Side-chain swaps in a minibinder against RaiA

The target was the bacterial ribosome-associated translation inhibitor RaiA.

Target sequence: MELRISARHFELEPEVKEYAEEKIMQLKKFFPDRKNKEEKFIDASLVLTLEKHRHRAELYLSIPGKKMFTKSETKDIYASIDEVSHKMERMIRDYLDKLNHHKKSVSKEMKRKEFVGEEEI

Starting binder sequence: QLRRFTREEKRELRREAAEVSERLSESARRFVRTTTDEILDPPPEEAEEQLEFFYRLFYADDPEVFDDDVTDPEARLRVVRRFREHLRRLAQ

All structures and outcomes described here were predicted by computation, and none was measured in an experiment.

The first variant carried A28Q in helix 2 of the binder, and predicted binding was essentially unchanged. Ala28 had only grazed the target's Glu38, whereas the longer Gln28 hydrogen-bonded to the backbone of target Asn36 and lay against target Phe41. The added contacts brought no evident benefit, and the starting design remained the baseline.

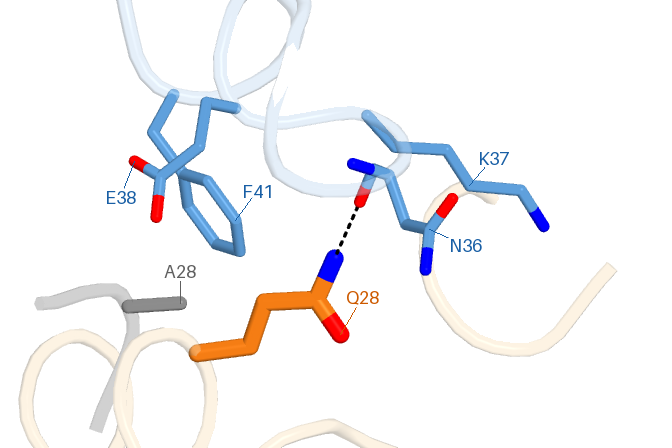
A28Q with target Asn36, Glu38 and Phe41, showing the old side chain in gray, the new one in orange and target residues in blue. These views use one predicted model apiece and draw its polar contacts as dashes; a bond that most other predictions lack is treated as absent in the text.

A variant combining F31W in helix 2 with H86K in helix 5 scored above the baseline. Trp31 kept the contacts that Phe31 had made with target Phe41 and Pro64, though not Ile63. His86 had scarcely reached the target, while Lys86 formed salt bridges with its Glu2 and Asp43 and a hydrogen bond to its Lys40 backbone. A long, positively charged side chain suits this acidic patch and plausibly contributed, but neither swap was tested alone. Both were carried forward.

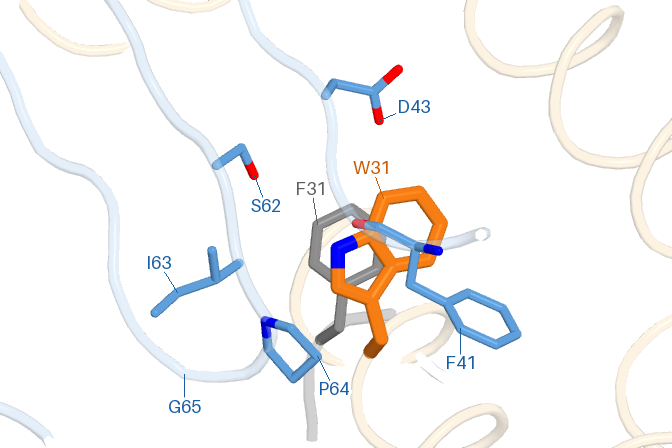
F31W with target Phe41, Asp43, Ser62, Ile63 and Pro64.

Pairing F53L in helix 3 with D67S in helix 4 reduced predicted binding. The binder's Phe53 had rested on target Tyr60, Lys67 and Met68, and the smaller leucine no longer reached Met68. Serine also gave up the salt bridge from binder Asp67 to target Arg8. Either loss could have been responsible, and neither swap was kept.

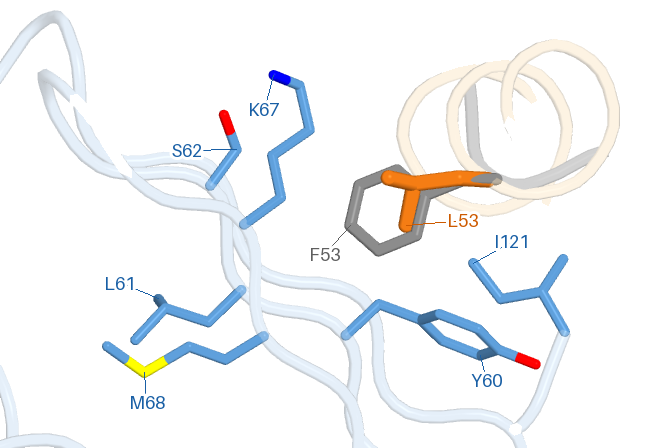
F53L with target Tyr60, Ser62, Lys67 and Met68.

With A60S in the loop after helix 3 and K86F in helix 5, the design came out far behind in the prediction. No reliable bound arrangement was obtained, so its contacts could not be read. In the baseline, binder Ala60 made a backbone hydrogen bond with target Ser6, and binder Lys86 paired with target Glu2 and Asp43. Phenylalanine cannot form those salt bridges, a likely cause, although A60S could not be excluded. The variant was dropped.

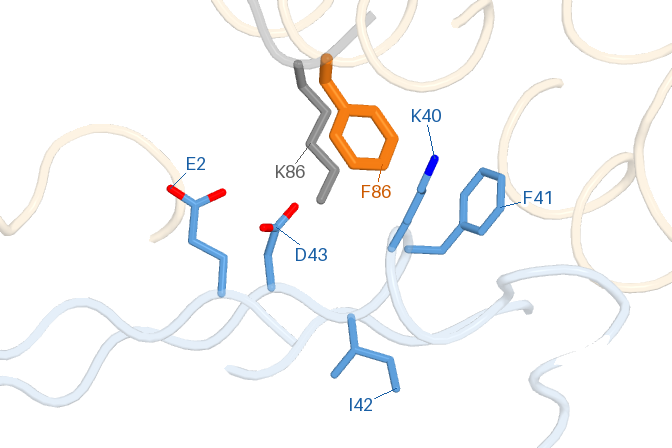
K86F with target Glu2, Lys40, Phe41 and Asp43.

The swap E64D in helix 4 left predicted binding about the same. Neither glutamate nor the shorter aspartate made lasting contact with the target, and the baseline was retained.

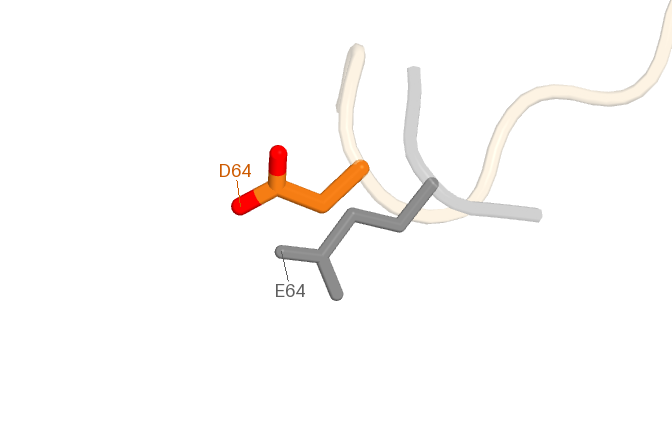
E64D, with no target residue near enough to be drawn.

The loop swaps S25P and A60E together scored level with the baseline. Proline removed the hydrogen bond and packing between binder Ser25 and target Asn36, and binder Glu60 lost the backbone hydrogen bond to target Ser6. Meanwhile, binder Tyr59 met target Ser6 and binder Phe53 met target Ser62. The lost contacts were perhaps minor or compensated. Neither swap was adopted.

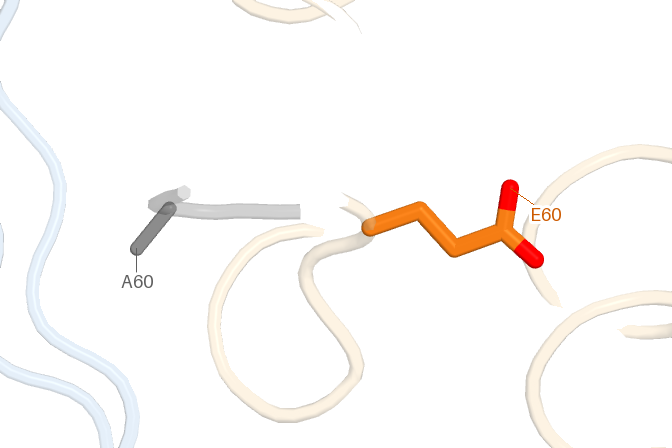
A60E, with the old binder overlaid on the new pose and no target residue within drawing range.

A variant with F53I and R56T, both in helix 3, was expected to be a weaker binder. Ile53 still touched target Tyr60 but lost the contacts the phenyl ring had made with target Lys67 and Met68. Thr56 also stayed against Tyr60 but lacked Arg56's backbone hydrogen bond to target Ser45, and the salt bridge from binder Lys86 to target Glu2 disappeared. These shorter, beta-branched residues probably covered the target's strands less well, and both were discarded.

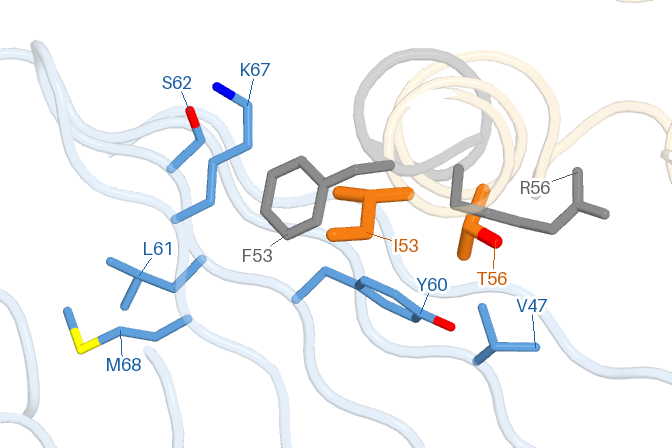
F53I and R56T with target Val47, Tyr60, Lys67 and Met68.

Combining W31L with F53D sharply reduced predicted binding. The binder could no longer be placed on the target with confidence. The swaps removed the aromatic ring that had covered target Phe41 and Pro64 and the one that had covered target Tyr60, Lys67 and Met68. Lost packing and the cost of burying a charge at binder position 53 were both plausible causes. The baseline stood.

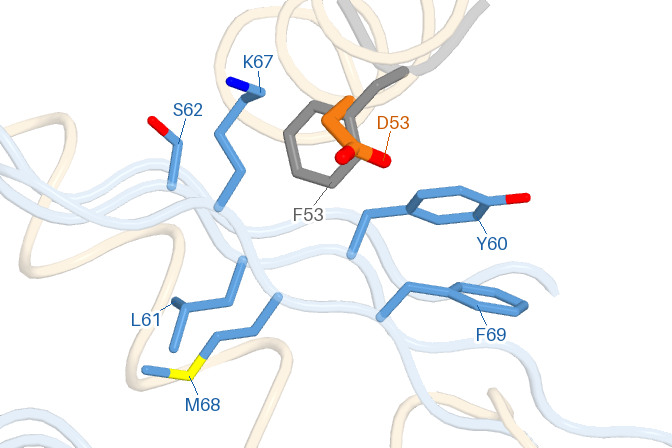
F53D, with the variant overlaid on the earlier design's pose, beside target Tyr60, Lys67, Met68 and Phe69.

The variant carrying A60L and D67E came out even in the prediction. Binder Leu60 preserved the backbone hydrogen bond to target Ser6 and added packing against target Val47, while binder Glu67 maintained the salt bridge to target Arg8. Elsewhere, some contacts with target Arg4 and Asp43 were lost, possibly offsetting the new packing. The swaps were not retained.

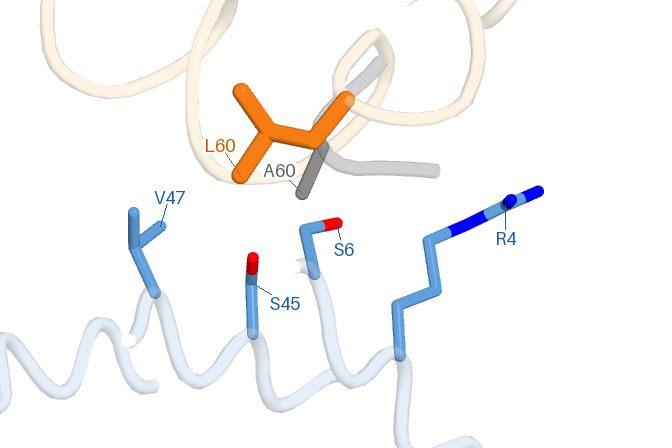
A60L with target Arg4, Ser6, Ser45 and Val47.

When A28Q was made on the baseline containing Trp31 and Lys86, predicted binding improved. Binder Ala28 already touched target Phe41 here, and glutamine kept that contact while adding a hydrogen bond to the backbone of target Asn36. A hydrogen bond from binder Ser27 to target Glu38 was lost. Gln28 had made the same contacts in the starting design to no advantage, so they did not explain why the outcomes differed. The swap joined the baseline.

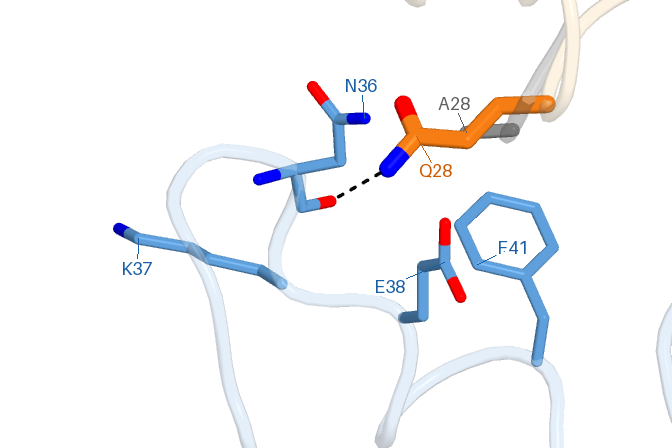
A28Q with target Asn36, Lys37, Glu38 and Phe41.

In helix 4, F66L with D67S made no appreciable difference to predicted binding. Binder Phe66 had lain against target Arg8 and Val47, whereas leucine only brushed Arg8. Binder Asp67 had little contact with Arg8 in this baseline, and serine had no persistent partner. This part of the interface appeared to contribute little, and the baseline was left as it was.

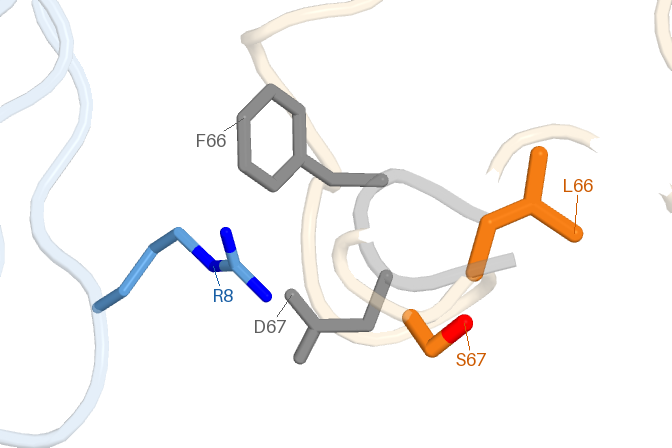
F66L and D67S near target Arg8, with the old binder overlaid on the new pose.

Applied to the Gln28 baseline, E64D scored about the same. The position again stayed clear of the target with either acid, and the swap was set aside.

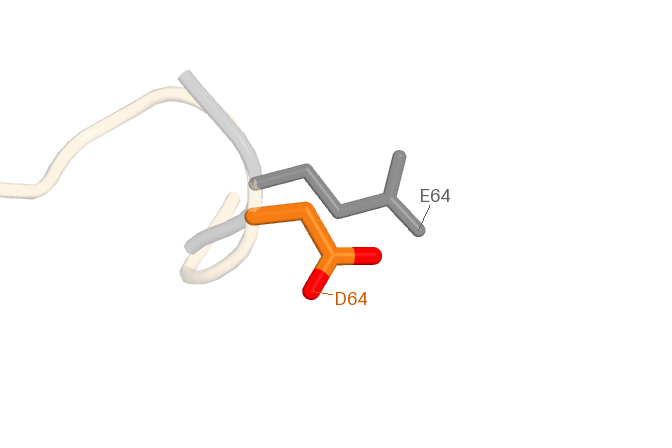
E64D, with no target residue close enough to show.

On its own, F53L scored far below the baseline. Phe53 had spanned target Tyr60 and Lys67, but leucine reached only Lys67, and the backbone hydrogen bond between binder Phe58 and target Arg4 was also lost. This variant isolated position 53 and suggested that hydrophobicity alone was insufficient there, with a broad, flat ring better able to cover the target's tyrosine. Phe53 was kept.

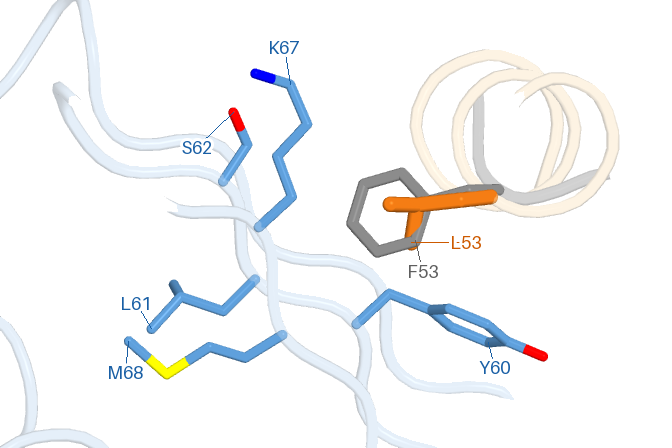
F53L beside target Tyr60, Ser62, Lys67 and Met68.

A variant with Q28K in helix 2 and F54Y in helix 3 was expected to be a stronger binder. Lys28 gave up the hydrogen bond to target Asn36 but stayed against target Phe41, and Tyr54 contacted target Lys67 as Phe54 had. Nearby, binder Ser27 gained packing with target Lys40 and a hydrogen bond to the Phe41 backbone, and binder Arg30 reached target Pro64, while binder Leu24, Arg56 and Leu57 lost contacts. A better seating of helix 2 may have explained the gain, which could not be assigned to either swap. Both entered the baseline.

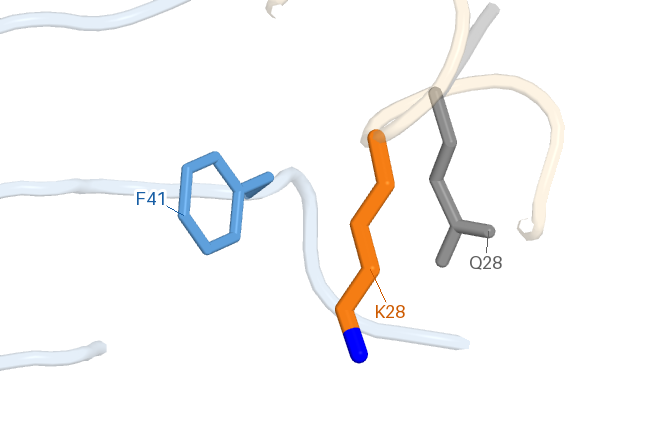
Q28K beside target Phe41, with the old binder overlaid on the new pose.

The helix 2 swap E38Y greatly reduced predicted binding. Binder Glu38 had formed a salt bridge with target Lys67, whereas the uncharged tyrosine found no stable partner. The binder shifted, and its Ser27 and Arg30 lost their newly gained contacts. The charge pair probably helped to hold helix 2 in place, and Glu38 was retained.

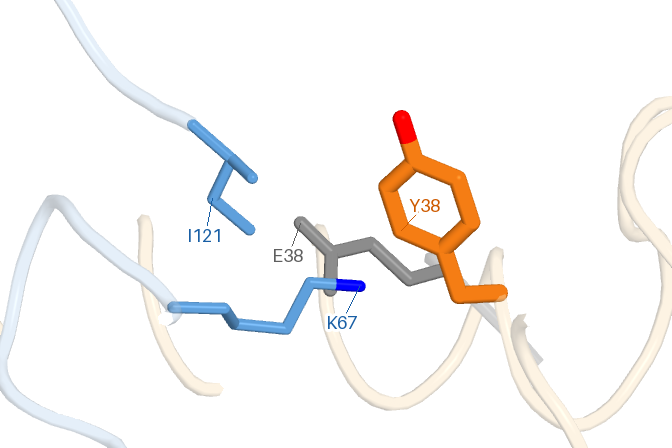
E38Y with target Lys67 and Ile121.

With L51F in helix 3, the design fell far behind in the prediction. Neither side chain made sustained contact with the target, so direct contacts did not explain the result. As with E38Y, binder Ser27 and Arg30 lost their contacts, and binder Arg56 approached the like-charged target Arg8. The bulkier ring may have disturbed the packing of the binder's own helices. The swap was rejected.

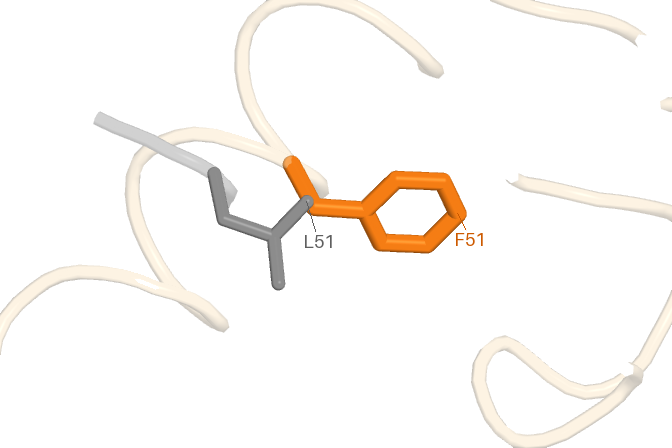
L51F, with no target residue near enough to be drawn.

On the baseline containing Lys28 and Tyr54, E64D left predicted binding unchanged. Neither residue engaged the target, and the binder kept Glu64.

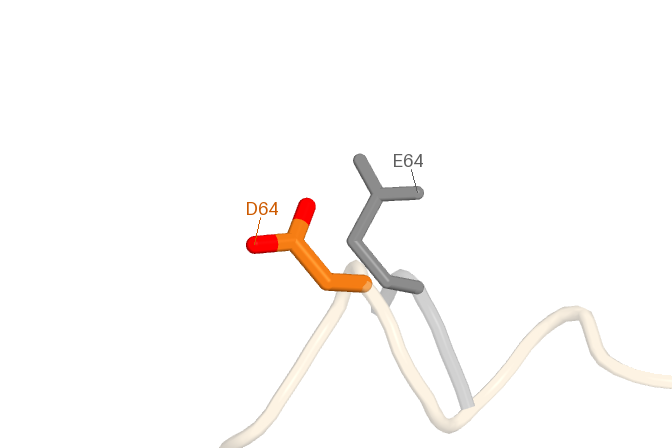
E64D, with no target residue within drawing range.

The best design overall carried A28K, F31W, F54Y and H86K. It was expected to be a much stronger binder than the starting design, and its interface was predicted with confidence.

Final binder sequence: QLRRFTREEKRELRREAAEVSERLSESKRRWVRTTTDEILDPPPEEAEEQLEFYYRLFYADDPEVFDDDVTDPEARLRVVRRFREKLRRLAQ

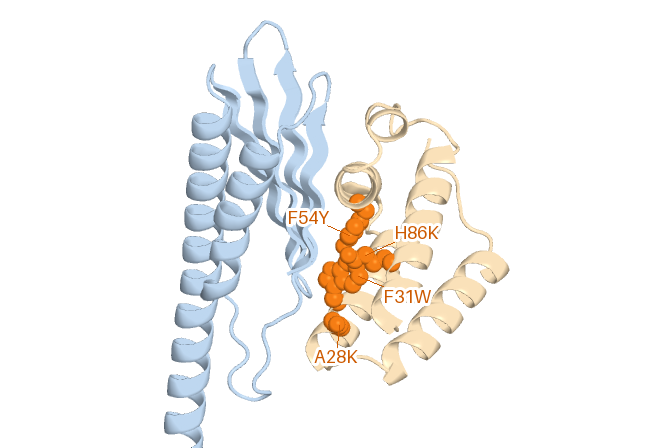
The final complex, with the target in pale blue, the binder in pale orange and the side chains that differ from the start as orange spheres.

Taken together, the predictions favored aromatic packing on RaiA's strands and adjoining loops, supported by complementary charges. Single swaps gave the clearest support for binder Phe53, whose ring covered the surface around target Tyr60 and Lys67, and for the acidic binder Glu38, which paired with that lysine. Binder Trp31, against target Phe41 and Pro64, and binder Lys86, facing target Glu2 and Asp43, were favored as a pair. So were binder Lys28 and Tyr54, beside target Phe41 and Lys67 respectively. Binder Leu57 made backbone hydrogen bonds with target Arg4 and Ser45 but was never varied.

The predictions tolerated changes at binder positions 25, 60, 64, 66 and 67 in at least some combinations, without rewarding them. They disfavored every variant that replaced the ring at binder position 53 with an aliphatic or acidic side chain, those that exchanged the charge at 38 or 86 for a ring, and phenylalanine at 51, even though that position made no lasting contact with the target.